# Reshaping a helical minibinder against a cyanobacterial peptidase S1

The starting design is a 91-residue helical minibinder that lays its last helix across a loop-rich surface of its target, peptidase S1 from Cyanophyceae. The structures and binding outcomes described here all come from computer prediction, and none has been measured.

Target sequence: MRSLYGRLSILLLATLSATPVLSQGSNFDKLTLSLGFPQNSGLVAGYTGGSYSLSSIANKDDHGQACIGFGDETPDHIMVLEQDFSNLSVLVNTGGKDTTLVIQGPQGNSNQGNMRCGDDTGSSKDASVEDSSWQAGTYKIWVGSFEAGQQWDYTLTVRE

Starting design: ANISLRIVAKPFKKFFKRVLKKNNVTKNPKIIKRFIQTVNIRKLIRKATKEVIKYLRKKGIKITPTIRKTIKEYVRFLIKKEIKKLLNLLP

In silico complex, binder last:
């Protein structure tokens, strides 16, 4: 499947150097993670904004958690997991702004299009997702705001 | 703050019931989904906070700036809870 659009002999010369980040389907930087990844590999930044209802991606996650908030239809980050992980936490840090988080994946394998949604971390309004089983593959991440159109800078941290 | 979530929740529930009725929100999934997709949360927080404050003033409660901020935060929480309830009615 990954070779369907990746004719390596053709892409090596033209597309790798000229392809805009937008053609890869995310607004901000992506993460590529292997087991034991160093802390700086699990850190990206972005900002919230937009009026696209994240419930349009899914009403609820696989655990029955409602997927709330507003953002951009385009995912904010792509996360590639190179192996299965037995635990990952994804934390949005804004200093307590009312953010939301939707994670879809892994992509391309019809076994599971798993949904994971979060909108707080304990008593903090910073969104988080934690789960005990993550298959290798490509994930889409949306970082939203509970009130549409709020433009807040964030860091997103992935930890084992 | 001196005001409890329970004191805020009573007038909030009356307000939110009117919002659902005005928007014809029933248990029909298409209507629920359209409401969730289009609701202006910021406007809803402002209107609900105003209605709660009006109700509490009639009950003799003084609304200081600190209490108003607390009421707004409780209203925001209650709206989030109601949106989650509506989403939980969908498949």
């Amino acid at each position: 499947m990954r070779s369907l659009y990746g004719r390596l002999s053709i892409l090596l010369l033209a597309t790798l150097s000229a392809t805009p980040v937008l053609s890869q389907g995310s607004n901000f930087d992506k993460l590529t993670l292997s087991l034991g990844f160093p802390q700086n590999s699990g850190l990206v930044a972005g900002y919230t904004g937009g009026s696209y209802s994240l419930s349009s991606i899914a009403n609820k996650d696989d655990h029955g958690q409602a997927c709330i908030g507003f953002g951009d239809e385009t995912p904010d980050h792509i996360m590639v997991l190179e192996q299965d992980f037995s635990n990952l936490s994804v934390l949005v840090n804004t200093g307590g702004k009312d953010t939301t988080l939707v994670i879809q994946g892994p992509q391309g394998n019809s076994n599971q299009g798993n949904m994971r949604c979060g909108d707080d971390t304990g008593s903090s309004k910073d969104a988080s997702v934690e789960d005990s089983s993550w298959q290798a593959g490509t994930y889409k991440i949306w970082v939203g705001s509970f009130e549409a159109g709020q433009q807040w800078d964030y860091t997103l941290t992935v930890r084992e | 703050a001196n005001i409890s979530l329970r004191i805020v929740a009573k007038p909030f529930k009356k307000f939110f019931k009117r919002v659902l009725k005005k928007n014809n929100v029933t248990k029909n999934p298409k209507i629920i989904k359209r409401f969730i997709q289009t609701v202006n949360i910021r406007k809803l927080i402002r209107k609900a906070t105003k209605e709660v404050i009006k109700y509490l003033r009639k009950k003799g409660i003084k609304i200081t700036p600190t209490i108003r901020k607390t009421i707004k935060e409780y209203v925001r929480f209650l709206i989030k809870k109601e949106i989650k309830k509506l989403l939980n009615l969908l498949p």

From the binder's second helix, Lys33 and Gln37 reach the target's Ser53, Ser55, Ser56 and Asn59. From the third, Ile41, Arg42 and Ile45 gather around target Glu147, with Ile41 also meeting Phe70 and Phe146. The fourth helix mixes nonpolar contacts with salt bridges, pairing its Glu73, Arg76, Lys80 and Lys84 with target Lys125, Glu147, Asp98 and Asp119, respectively. The binder ends in a short tail beside target Asn59 and Lys60.

Each mutant is built on the working design, the best so far, and compared with it. All replacements are in the binder.

## Around Glu147 and the phenylalanines

Ile36Val/Ile45Arg increases predicted affinity. Position 36, in the second helix, only grazes target Ser53, Ser55 and Phe70 with either side chain. At position 45, an isoleucine lying against target Glu147 gives way to an arginine that forms a salt bridge with it, while the binder's Arg76 loses its own bridge to that glutamate. A positive charge is a plausible improvement beside a carboxylate, though the two replacements cannot be credited separately. Both enter the working design.

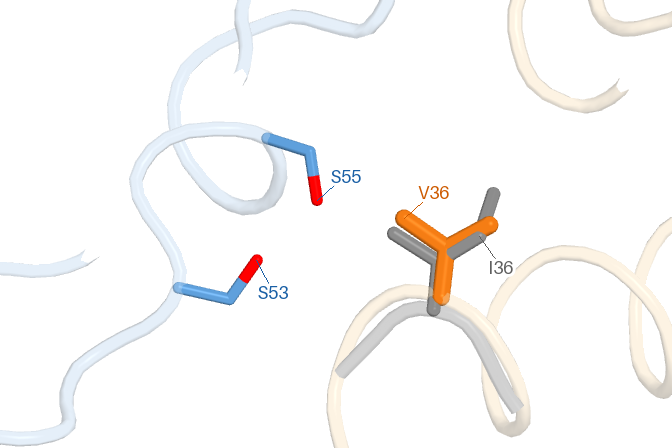
Ile36Val beside target Ser53 and Ser55, with the old side chain in gray, the new one in orange and target residues in blue. Throughout, dashed lines are the polar contacts of just the one model drawn; only those that persist from model to model count as bonds in the text.

Ile41Met/Ile83Met brings a predicted loss. Met41 meets the same target residues as the isoleucine did: Phe70, Phe146 and Glu147. In the fourth helix, Ile83 had brushed target Ile68, whereas Met83 makes no consistent contact. Flexible methionine may fit less snugly than branched isoleucine at either site, and both isoleucines stay.

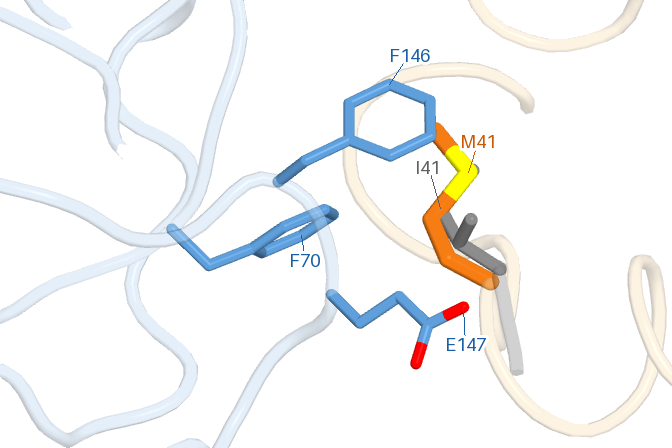
Ile41Met with target Phe70, Phe146 and Glu147.

## The binder's C-terminal end

Leu87Val leaves predicted affinity essentially unchanged. Near the end of the fourth helix, Leu87 rests against target Ser55, Asn59 and Ala66. The shorter valine gives up Ser55 but holds the others, which seems to be enough. With nothing gained, the working design keeps leucine.

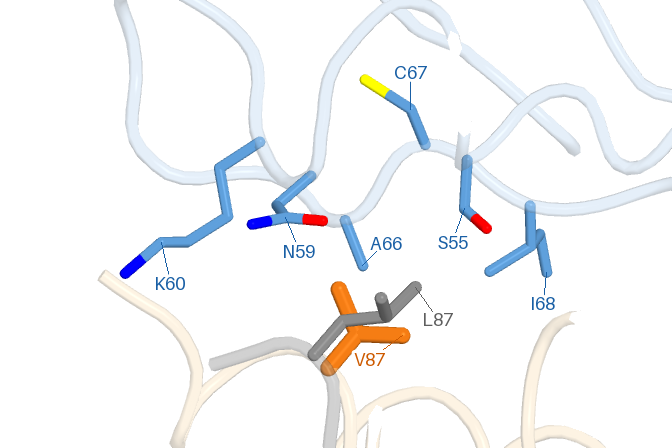
Leu87Val among target Ser55, Asn59, Lys60, Ala66, Cys67 and Ile68.

Leu90Tyr/Pro91Ile is predicted to destabilize the complex severely. In the original tail, Leu90 lies against target Asn59 and hydrogen-bonds through its backbone to Lys60, while the backbone of Pro91 bonds to Asn59. Tyr90 finds no lasting contact, and Ile91 touches Asn59 without the hydrogen bond. The bulky ring or the loss of proline's rigidity could be unseating the tail, so the pair is dropped.

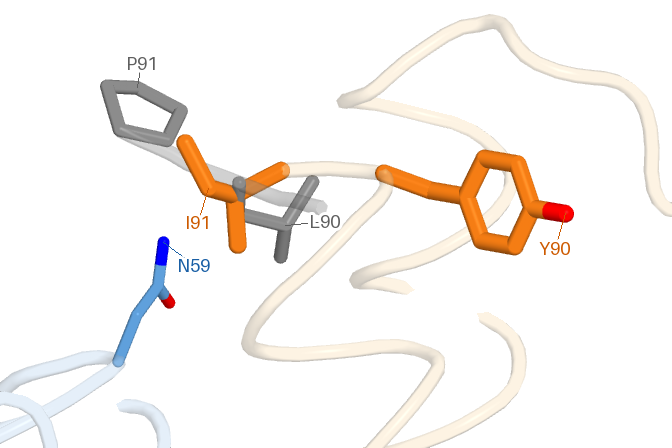
Leu90Tyr/Pro91Ile near target Asn59, with the old binder superimposed on the new pose.

## The serine patch

Gln37Asn yields a predicted gain. The glutamine, in the second helix, leans on target Ser53 and hydrogen-bonds to Ser56. Asparagine carries the same amide on a chain one carbon shorter, and it both touches and hydrogen-bonds to Ser53. The shorter reach probably suits this serine and leaves less flexibility to be lost on binding. Asn37 joins Val36 and Arg45 in the working design.

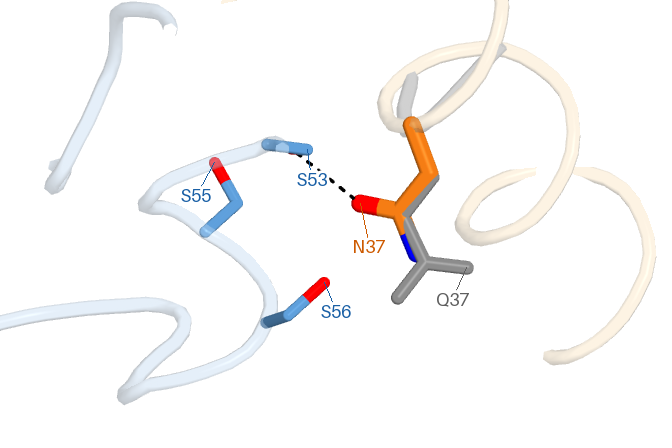
Gln37Asn with target Ser53, Ser55 and Ser56.

## Either side of Phe146

Arg45His/Arg76Glu is predicted to diminish binding. His45 hardly reaches target Glu147, so that salt bridge is gone. Arg76 had been lying against target Asp98 and Phe146, close to the like charge of Lys125. Glu76 keeps the Phe146 contact and pairs with Lys125, but the binder's Glu73 loses its bridge to that lysine, and the new carboxylate sits near Asp98. Reversing the charge appears to swap one repulsion for another, although His45 may account for the loss too. Both arginines remain.

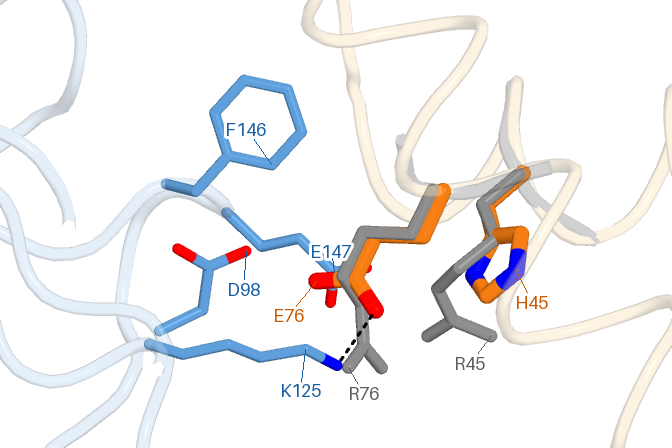
Arg45His/Arg76Glu with target Asp98, Lys125, Phe146 and Glu147.

With Ile41Gln, predicted affinity decreases sharply. Isoleucine spans target Phe70, Phe146 and Glu147, while glutamine retains only Phe146. A polar amide is probably a poor substitute for a compact hydrocarbon beside these aromatic rings. The binder's Asn37 picks up a hydrogen bond to target Ser55, but that does not compensate, and Ile41 is retained.

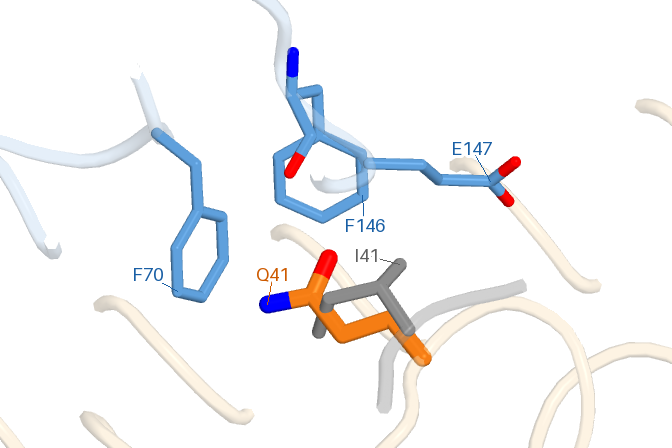
Ile41Gln beside target Phe70, Phe146 and Glu147.

## The tail and the end of the fourth helix

Leu90Glu produces a large predicted loss. Glutamate touches target Asn59 and hydrogen-bonds to it, but the backbone bonds from position 90 to target Lys60 and from Pro91 to Asn59 both disappear. Farther off, the binder's Arg76 loses contact with target Asp98. As with the tyrosine-containing mutant, this suggests that leucine helps position the tail's backbone, and it stays.

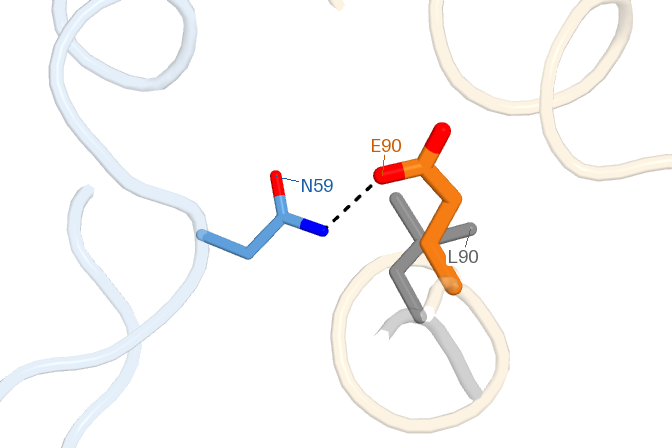
Leu90Glu next to target Asn59.

Asn88Leu is predicted to weaken binding greatly. The asparagine, late in the fourth helix, only skims target Lys60, Gly64 and Ala66, whereas leucine settles against Lys60. The contacts do not explain why this should cost so much, and the working design keeps Asn88.

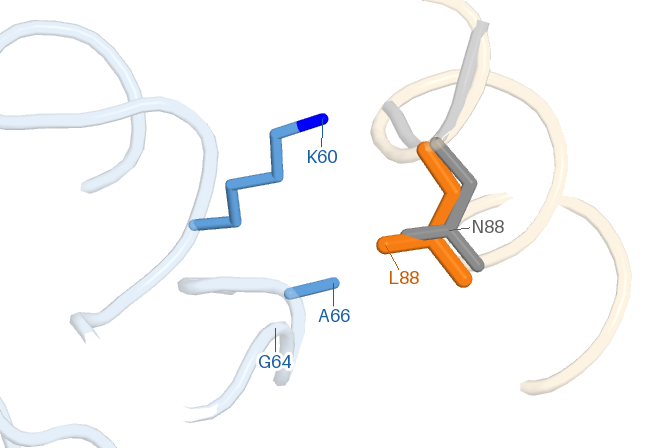
Asn88Leu with target Lys60, Gly64 and Ala66.

Predicted affinity falls steeply with Ile83Leu. A light touch on target Ile68 is exchanged for firmer contact with Phe146, and the binder's Arg42 no longer lies against target Glu147. Since the methionine-containing mutant also lost ground, isoleucine's particular shape may help seat the helices, though the contacts alone hardly account for so large an effect. Ile83 remains.

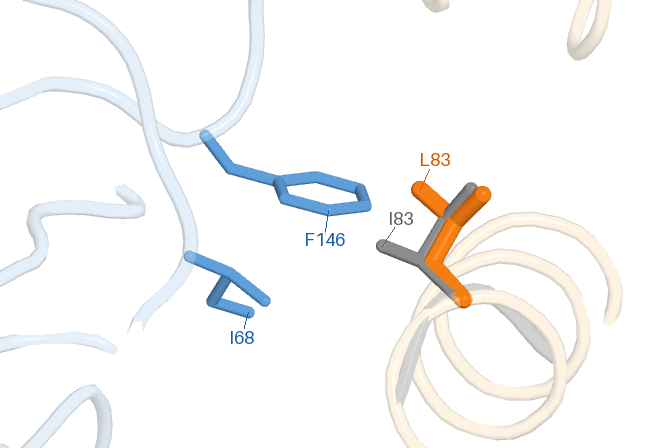
Ile83Leu with target Ile68 and Phe146.

Leu87Ala is predicted to destabilize the complex substantially. Where leucine covered target Ser55, Asn59 and Ala66, alanine makes only glancing contact with Lys60 and Ala66. The binder's Arg42 also slips off target Glu147, and new hydrogen bonds from Lys80 to the backbone of target Asp119 and from the Asn88 backbone to target Lys60 do not make up the difference. Valine was tolerated here, so the site seems to need a minimum of nonpolar bulk. Leucine is kept.

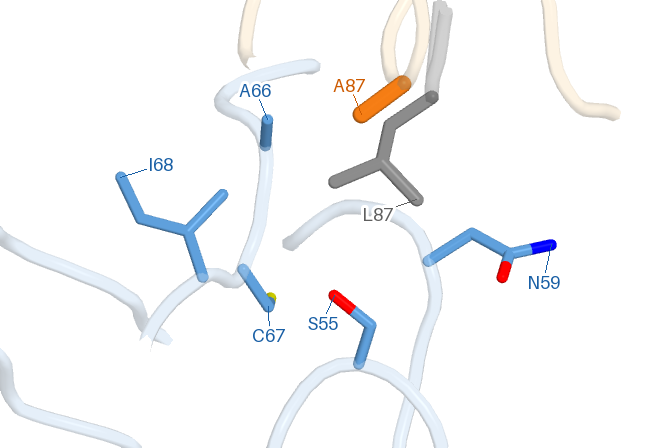
Leu87Ala among target Ser55, Asn59, Ala66, Cys67 and Ile68.

## Across the helical face

For Arg76Asn, the predicted loss is large. Asparagine hydrogen-bonds to target Asp98, still touches Phe146 and removes the like charge near Lys125, all of which looks reasonable. It is shorter than either arginine or glutamate, however, and may cover this surface less well. The contacts leave the cause uncertain, and Arg76 stays.

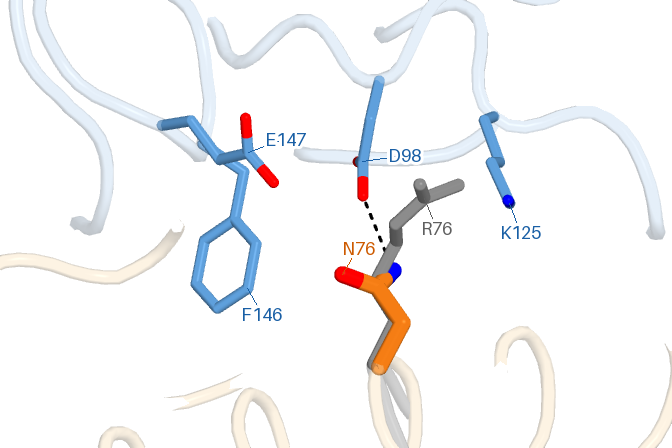
Arg76Asn with target Asp98, Lys125, Phe146 and Glu147.

Asn37Leu/Arg45Ile causes a steep decrease in predicted affinity. Leu37 spreads over target Ser53, Ser55 and Ser56 but cannot hydrogen-bond to their hydroxyls. Ile45 touches target Glu147 without a salt bridge, and the binder's Arg76 resumes that pairing. Meanwhile, its Arg42 loses close packing with Glu147, and its Ile79 leaves target Phe146. Both replacements put hydrocarbon against polar groups, so either could be responsible, and neither is adopted.

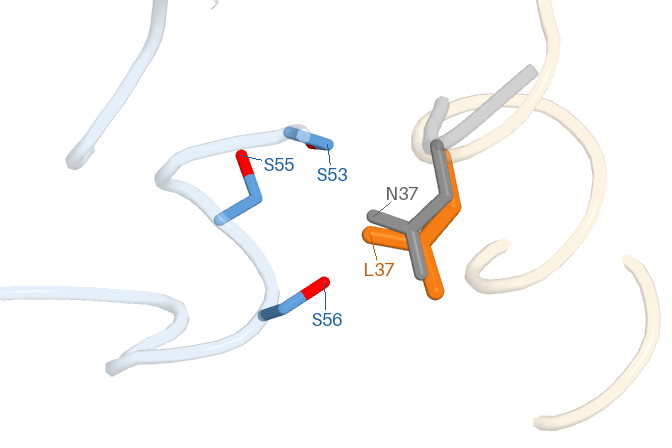
Asn37Leu beside target Ser53, Ser55 and Ser56.

Val39Thr/Ile79Gln is predicted to reduce binding. Position 39, in the loop between the second and third helices, remains at the fringe of target Phe70. In the fourth helix, Ile79 had rested against target Phe146, which Gln79 scarcely reaches. Losing nonpolar cover on that ring is a likely cause, but the threonine may contribute. Val39 and Ile79 are retained.

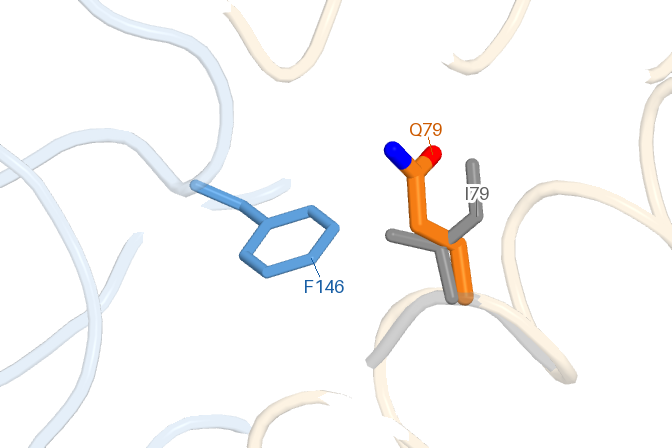
Ile79Gln next to target Phe146.

Lys80Phe/Pro91Glu gives a severe predicted loss. The mutant cannot be placed reliably on the target, so its contacts are unknown. In the working design, Lys80 runs along target Ile68 and Phe146 and ends in a salt bridge with Asp98, which phenylalanine cannot form. Pro91 supplies a backbone bond to target Asn59. Disturbing either site could be to blame, and the pair is set aside.

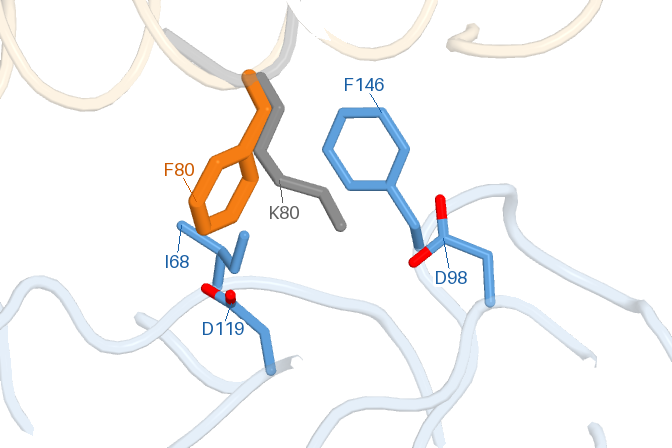
Lys80Phe with target Ile68, Asp98, Asp119 and Phe146, the mutant superimposed on the earlier design's pose.

## The whole interface

The best design overall is Ile36Val/Gln37Asn/Ile45Arg. Its predicted affinity is far above that of the starting design, and its interface is modelled with confidence.

Final design: ANISLRIVAKPFKKFFKRVLKKNNVTKNPKIIKRFVNTVNIRKLRRKATKEVIKYLRKKGIKITPTIRKTIKEYVRFLIKKEIKKLLNLLP

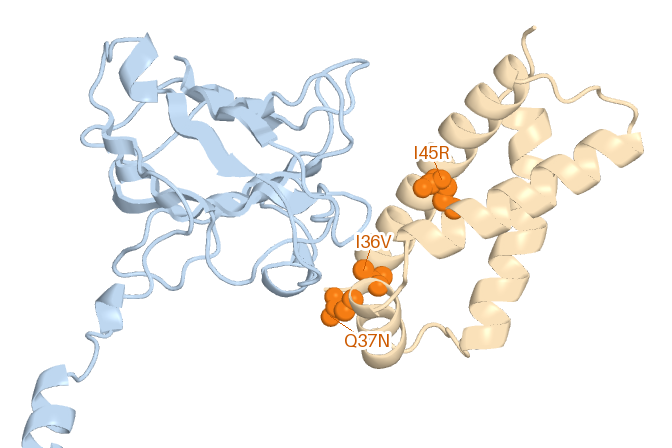
The final complex, with the target in pale blue, the binder in pale orange and the side chains that differ from the start as orange spheres.

The predictions favor branched nonpolar side chains on the target's hydrophobic surface: isoleucine at binder position 41 against Phe70 and Phe146, probably at 79 against Phe146, and at 83 near Ile68. Position 87 takes leucine or valine over target Asn59 and Ala66.

Around these, the favored design matches the target's polar groups. A short amide at binder position 37 hydrogen-bonds to Ser53, arginines at 42 and 45 pair with Glu147, and Arg76 lies over Asp98 and Phe146. Binder Lys80, Lys84 and Glu73 form salt bridges and Lys33 supplies hydrogen bonds, though none of these four was changed on its own. At the C-terminal end, the predictions favor keeping Asn88 and the Leu90–Pro91 tail, whose backbone holds target Lys60 and Asn59.

They argue against polar side chains in place of the isoleucines on the phenylalanines, hydrocarbon at both 37 and 45, shrinking 76 to asparagine or 87 to alanine, and remodelling the tail. Even a swap as mild as isoleucine to leucine at position 83 is predicted to be costly.